Researcher: The target is a transposon-transfer assisting family protein from an unclassified Blautia, or possibly one domain of it: MKLTVEEMILMKSFDHSKRSTAVASIAAEVTSMTDPELKKMCMDLKEKIAAMPDSEFTAIDFTVYDEDLVNAG

The starting binder is a nanobody: QVQLQESGGGLVQPGGSLRLSCAASGDTSGVLVNGWYRQAPGHQRELVAVKYAFSGTGYTESVKGRFTISRDNARKMVYLQMNSLKPEDTAVYYCNAIQIRRGGGGYRAQDYWGQGTQVTVSS

The predicted pose of the binder on its target:
């Protein structure tokens, strides 16, 4: 299961040091979110990461450079 | 749409400090990444600092320990505190925002740029 560029950007917005931390970080932040569209995006990502094996999550390269961020969109 | 406007640039002596401000307006929901970039004459634009909405910050090596990015969500402001300025920091500084929105059957990232503010470090 691969993350899209947009999902990578969203995931980088949270602690993503490992899968369990990523799931917990998203869960903690969504409880105080008031933007329903952002909340839905974060909950969808959390579900996707939670369904992923730890080994698959560890293989994701979160060292996406600024040129990838600039080219997004 | 998001509009960004920088301010706070100017002329400063080596060792001095400046605080750059980036004011955002428009629909800022879904802005998850903020950055400061700089461009000196004859050089490519380079990342200086990045702030992720729910996690940490990043800095290019040459500014670590001297520059600090921060974000005030209530005021829709992003700041770059620049301390211990050096002549090599002379550049036009741009703020950047990356917004994630729904569209096209999924999510789309859009980036927005300010027009820049000049920082000149000279004696």
């Amino acid at each position: 299961m691969k993350l899209t560029v947009e999902e990578m950007i969203l995931m980088k917005s949270f602690d993503h040091s490992k899968r369990s931390t990523a799931v917990a970080s998203i869960a903690a932040e969504v409880t105080s979110m008031t933007d329903p569209e952002l909340k839905k995006m974060c909950m969808d990502l959390k579900e996707k990461i939670a369904a992923m094996p730890d080994s698959e999550f560890t293989a994701i390269d979160f060292t996406v450079y600024d040129e990838d961020l600039v080219n997004a969109g | 749409q998001v509009q960004l406007q920088e301010s706070g640039g100017g002329l400063v002596q080596p060792g001095g400090s400046l605080r750059l401000s980036c004011a955002a307006s428009g629909d800022t929901s879904g802005v998850l990444v903020n950055g400061w970039y700089r461009q000196a004459p004859g050089h490519q634009r380079e990342l200086v600092a990045v702030k992720y909405a729910f996690s940490g910050t990043g800095y290019t090596e040459s500014v670590k320990g001297r520059f600090t990015i921060s974000r005030d969500n209530a005021r829709k402001m992003v700041y770059l505190q620049m301390n211990s300025l050096k002549p090599e920091d002379t550049a036009v500084y741009y703020c950047n925002a990356i917004q994630i929105r729904r569209g096209g059957g999924g999510y789309r990232a859009q980036d927005y740029w300010g027009q820049g503010t000049q920082v000149t470090v000279s004696s």

Where do they meet?

Modeller: On a largely helical surface. Numbering each chain sequentially, without an antibody scheme, the binder's CDR1 reaches target Leu10 and Leu38, CDR2 lies along target Lys12 to Phe14, and CDR3 covers target Glu6, Ile9, Glu37 and Met41. All structures and binding effects here are computed, and none has been measured. Each variant is compared with its parent, the best design so far.

Researcher: Should I expect Phe54Tyr with Arg102Leu to leave binding intact, or change it?

Modeller: Change it for the better, by prediction, so this becomes the parent. In CDR2, Tyr54 keeps phenylalanine's backbone hydrogen bond to target Ser13 and its contacts with Phe14, Glu29 and Met33. In CDR3, Arg102 sits near the like-charged target Lys40, whereas leucine rests against Met41 and hydrogen-bonds to Glu37 through its backbone. Relieving that repulsion may help, though the swaps are not separated.

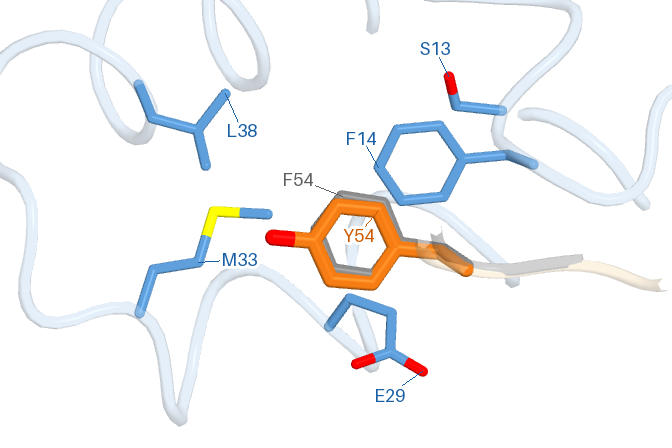
Phe54Tyr, with the old side chain gray, the new one orange, and target Ser13, Phe14, Glu29 and Met33 blue. Here and below, any dashes link polar atoms that lie close in one sampled model; only those that persist from model to model count as bonds in the text.

Researcher: Would Leu32Lys with Tyr107His strengthen the binder's grip?

Modeller: No, the predicted grip is far weaker, and the binder cannot be placed reliably. In the parent, CDR1's Leu32 lies against target Leu10 and Leu38, and CDR3's Tyr107 against Glu6 and Met41. A charge among those leucines is plausibly costly, but histidine may contribute too.

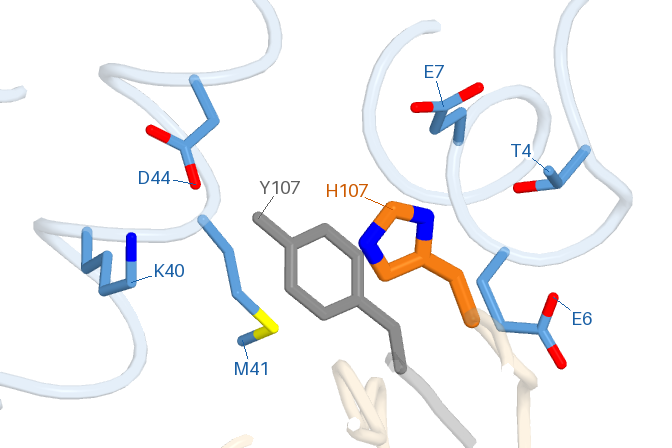
Tyr107His, laid onto the parent's pose, near target Glu6, Met41 and Asp44.

Researcher: How would you characterise the impact of Leu32Arg on the bound state?

Modeller: The modelled bound state is destabilised, so the parent stays. No trustworthy pose emerges to show arginine's contacts. Since this swap comes alone, it suggests that the oily patch of target Leu10 and Leu38 is a poor home for a long, charged side chain.

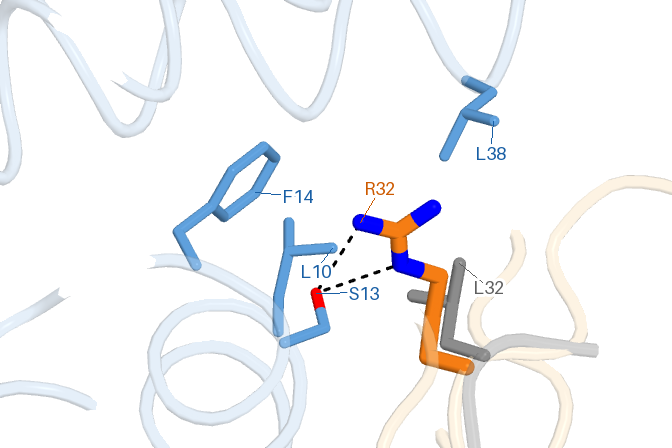
Leu32Arg beside target Leu10, Ser13 and Leu38.

Researcher: With Tyr52His, Tyr54Val and Ser55Gly together, what would you anticipate?

Modeller: A steep predicted decline, with the binder's position uncertain. In the parent, Tyr52 leans on target Lys12 and Ser13, Tyr54 spreads across Phe14, Glu29 and Met33, and Ser55 hydrogen-bonds to the backbone of Lys12 and Ser13. Smaller side chains and a flexible glycine probably loosen CDR2, but no single swap can be blamed.

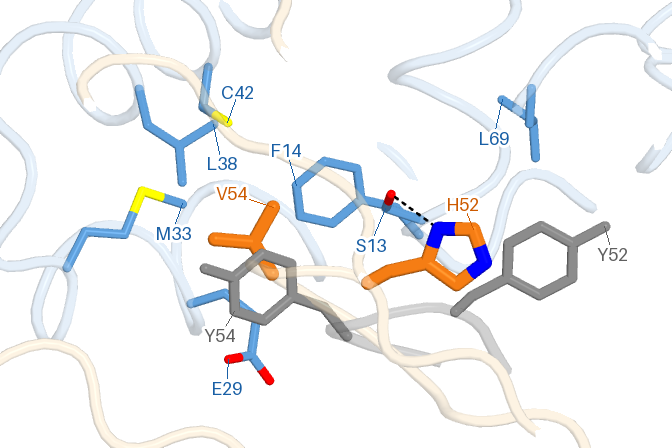
Tyr54Val and Tyr52His with target Ser13, Phe14, Glu29 and Met33.

Researcher: True or false: Ala109Gly changes binding very little.

Modeller: True, as predicted, and the parent is retained. Alanine in CDR3 only grazes target Glu6 and Ile9, and glycine still brushes Glu6. Binder Leu32 also loses contact with target Leu38, at no evident overall cost. The alanine methyl seems to contribute little.

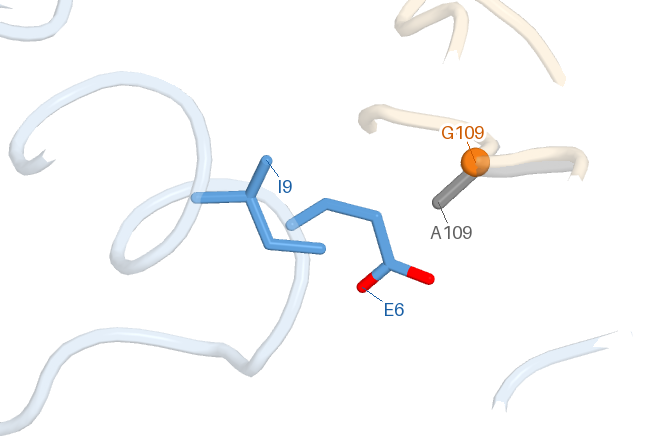
Ala109Gly next to target Glu6 and Ile9.

Researcher: Suppose Leu32His, Ser55His and Ile100Thr were present. Would this be a poorer binder?

Modeller: Yes, a far poorer one in the prediction, with no dependable bound arrangement. Leu32, against target Leu10 and Leu38, and CDR3's Ile100, against Ile9 and Met41, both become more polar. Meanwhile a ring replaces the small Ser55 beside the target's backbone. Lost hydrophobic contact or crowding could each be responsible.

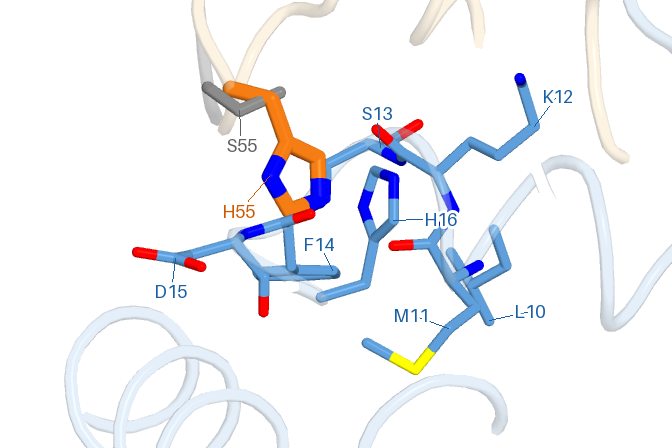
Ser55His, laid onto the parent's pose, near target Lys12, Ser13 and Phe14.

Researcher: Does Ile100Leu leave binding intact, or change it?

Modeller: It changes predicted binding for the better and is carried forward. Isoleucine touches target Ile9 and Met41, while leucine reaches Glu6, Leu10 and Met41. The two are equal in size, so shape is the likely cause: leucine branches farther from the backbone, which may fit this hydrophobic surface better.

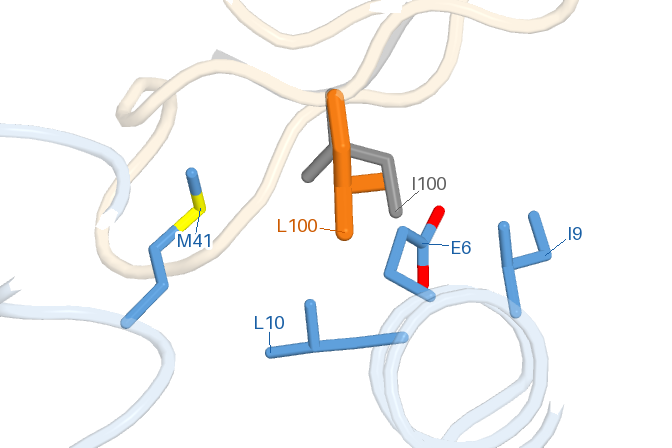
Ile100Leu among target Glu6, Ile9, Leu10 and Met41.

Researcher: Would Leu32Val with Thr57Ala strengthen the grip?

Modeller: Yes, it is predicted to, and both swaps join the parent. Valine stays nonpolar but only skims target Ile9, Leu10, Ser13 and Leu38, and CDR2's position 57 has no lasting contact either way. Binder Gly30 gains a backbone hydrogen bond to target Asp35. However, binder Tyr52 and Ser55 lose hydrogen bonds to Asp66 and Lys12 respectively, and Leu100 leaves Glu6. CDR1 may settle better, but these contacts do not clearly explain the gain.

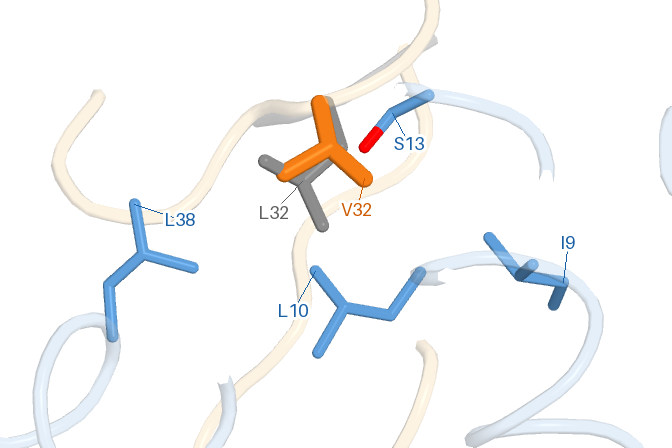
Leu32Val near target Ile9, Leu10, Ser13 and Leu38.

Researcher: What do Ser29Arg and Leu100His do to the bound state?

Modeller: They strongly destabilise it in the model, and neither is kept. Arg29 in CDR1 lies against target Asp35, which serine scarcely reaches, but binder Gly30 loses its bond to that aspartate. His100 keeps leucine's contacts with target Ile9, Leu10 and Met41 and adds hydrogen bonds to the backbone of Glu6 and Leu10. Those may not repay burying a polar ring, though the disturbance in CDR1 could also matter.

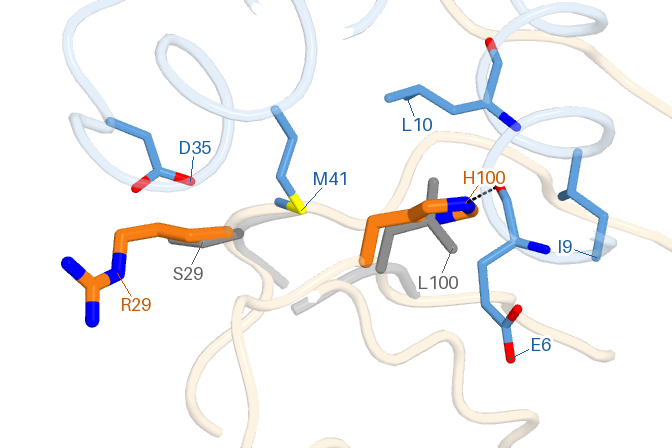
Leu100His and Ser29Arg with target Ile9, Leu10, Asp35 and Met41.

Researcher: What outcome would you anticipate from Tyr107Gln?

Modeller: Essentially no predicted change, so the parent stands. Tyrosine contacts target Glu6, Glu7 and Met41 and hydrogen-bonds to the Met41 backbone. Glutamine keeps just the contacts with Glu6 and Met41, suggesting that the ring and its hydrogen bond are dispensable.

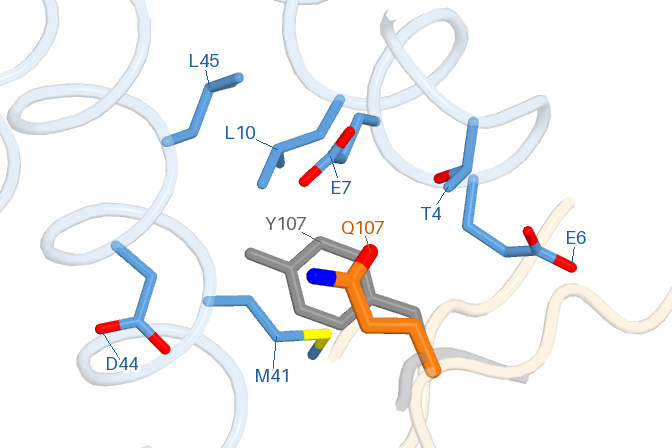
Tyr107Gln beside target Glu6, Glu7 and Met41.

Researcher: True or false: Ser55Ala with Tyr107Gln makes little difference to binding.

Modeller: True, according to the prediction, and again the parent stays. Gln107 behaves as it does alone. Ala55 preserves serine's contact with target Phe14 and its hydrogen bond to Ser13. That bond joins backbone to backbone, which probably explains why the hydroxyl can go.

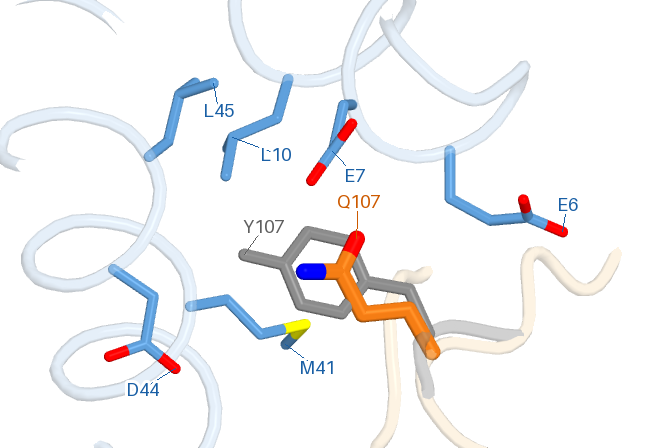
Tyr107Gln with target Glu6, Glu7, Leu10 and Met41.

Researcher: Suppose the parent carried Tyr54Phe, Ser55Ala and Leu100Val. Would it be a poorer binder?

Modeller: Yes, it is predicted to be poorer and is set aside. Phe54 and Ala55 keep their predecessors' contacts, but the shorter Val100 gives up target Ile9 and Leu10, holding only Met41. Binder Val32 gains contact with target Ser13, while Gly30 loses its bond to Asp35. An underfilled site at 100 is a reasonable suspect, although that swap is not isolated.

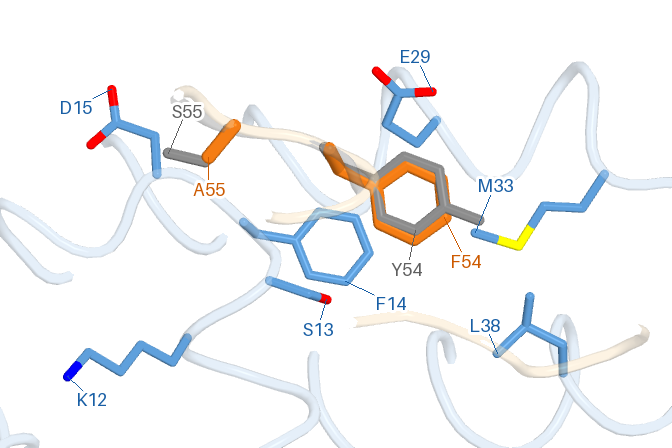
Tyr54Phe and Ser55Ala near target Ser13, Phe14, Glu29 and Met33.

Researcher: Should I expect Val33Ile with Leu100Phe to leave binding intact, or change it?

Modeller: Change it, much for the worse by prediction, so the parent remains. In CDR1, Val33 brushes target Ile9, and isoleucine brushes Ser13 as well. Phe100 keeps leucine's partners and adds Glu6, while binder Val32 closes on target Leu38. The added contacts do not account for the decline, but the extra bulk may strain the fit.

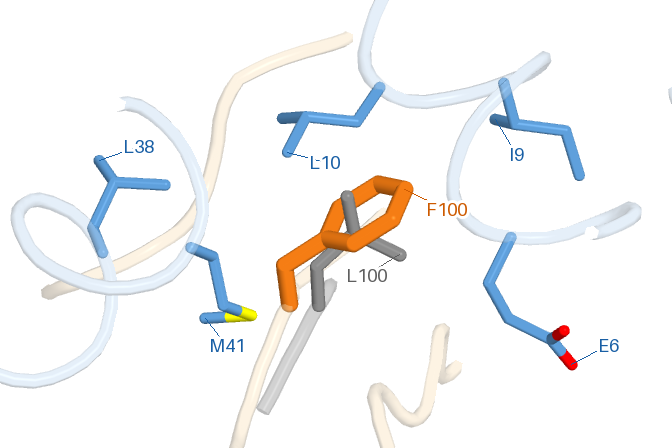
Leu100Phe among target Glu6, Ile9, Leu10 and Met41.

Researcher: Would Gly103Arg, Tyr107Gln and Gln110Tyr strengthen the grip?

Modeller: Yes, predicted binding strengthens, and all three CDR3 swaps are kept. Arg103 forms a salt bridge with target Glu37, where glycine has no sustained contact. Gln107 again holds Glu6 and Met41, and position 110 has no stable partner before or after. Binder Ser29 and Leu102 gain contacts with target Asp35 and Lys40 respectively. Since Tyr107Gln alone makes little difference, the charge pair is a plausible contributor, though Tyr110 could act indirectly.

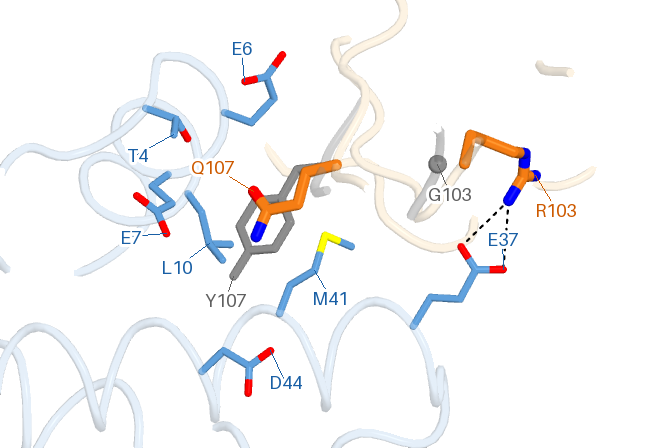
Tyr107Gln and Gly103Arg with target Glu6, Glu37 and Met41.

Researcher: How would you characterise the impact of Gly58Ile on the bound state?

Modeller: The computed bound state is stabilised, making this the parent. Neither residue at this CDR2 position touches the target consistently. Instead, binder Val33 gains contact with target Asp66, and framework residues Tyr37 and Leu47 meet target Glu67 and Tyr65 respectively, while binder Ser29 leaves Asp35. I infer an indirect effect, perhaps a stiffer backbone that helps seat the framework.

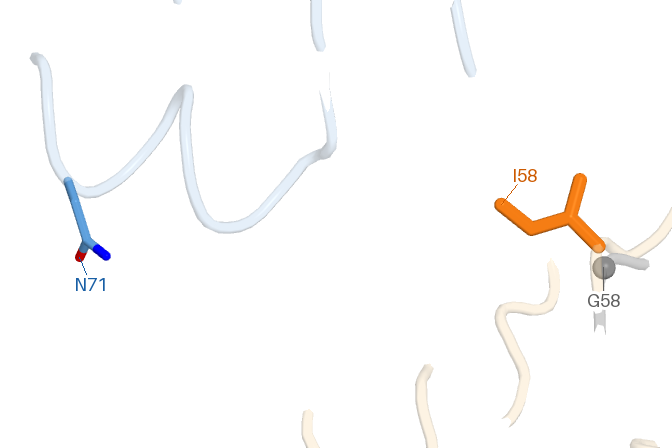
Gly58Ile with target Asn71.

Researcher: What would you anticipate from Gly30Glu?

Modeller: A large predicted decline, and it is dropped. Glycine's backbone hydrogen bond to target Asp35 gives way to a glutamate against Asp35 and Leu38, placing two negative charges together. The binder also loses Val32's contact with Leu38, Asn96's hydrogen bond to Glu67 and Arg101's salt bridge to Asp35. Repulsion and added bulk probably unsettle the wider interface.

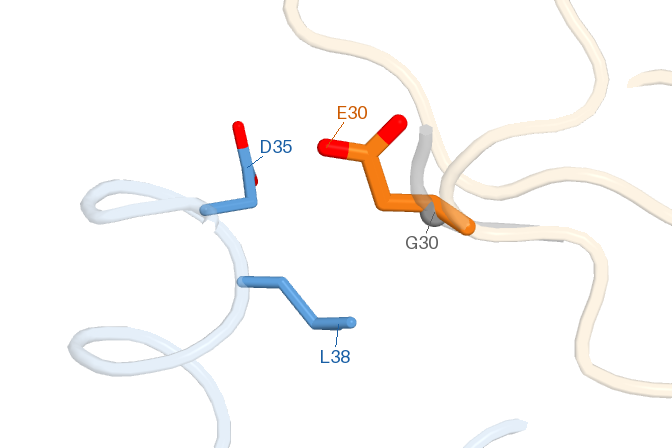
Gly30Glu beside target Asp35 and Leu38.

Researcher: Which design comes out best overall?

Modeller: The one carrying Leu32Val, Phe54Tyr, Thr57Ala, Gly58Ile, Ile100Leu, Arg102Leu, Gly103Arg, Tyr107Gln and Gln110Tyr. It is predicted to bind far better than the start, with a confidently modelled interface.

Its sequence is: QVQLQESGGGLVQPGGSLRLSCAASGDTSGVVVNGWYRQAPGHQRELVAVKYAYSGAIYTESVKGRFTISRDNARKMVYLQMNSLKPEDTAVYYCNAIQLRLRGGGQRAYDYWGQGTQVTVSS

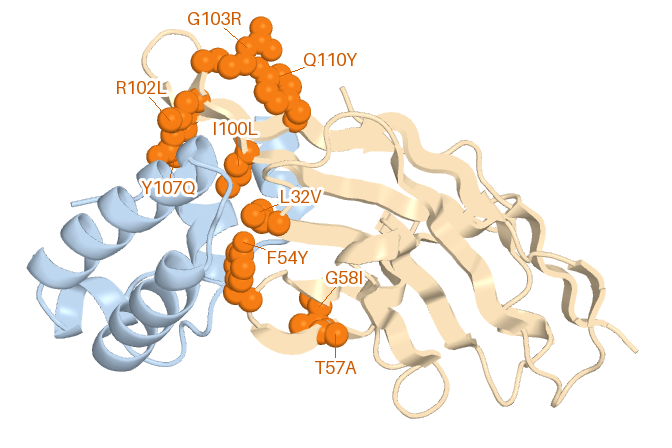
The whole final complex, with the target pale blue, the binder pale orange, and side chains that differ from the start as orange spheres.

Researcher: So what does this target want from a binder?

Modeller: The predictions favor a well-fitted hydrophobic centre: leucine at binder position 100 against target Ile9, Leu10 and Met41, a modest nonpolar residue at 32 beside Leu38, and leucine at 102 near Lys40. In CDR2 they favor aromatic rings at 52 and 54 and serine or alanine at 55, with backbone hydrogen bonds to target Ser13.

Around target Asp35 and Glu37, they favor binder Gly30's backbone bond and the positive charge of Arg101, and possibly Arg103, although its salt bridge is not a steady feature of the final model. Isoleucine at 58 appears to help binder Val33, Tyr37 and Leu47 engage target Tyr65 to Glu67. Position 107 accepts tyrosine or glutamine, and 109 alanine or glycine.

They disfavor positive charge at 32, glutamate at 30, and shrinking 52, 54 and 55 together. Smaller, bulkier or polar replacements for Leu100 also look best avoided, though each appears only alongside other swaps.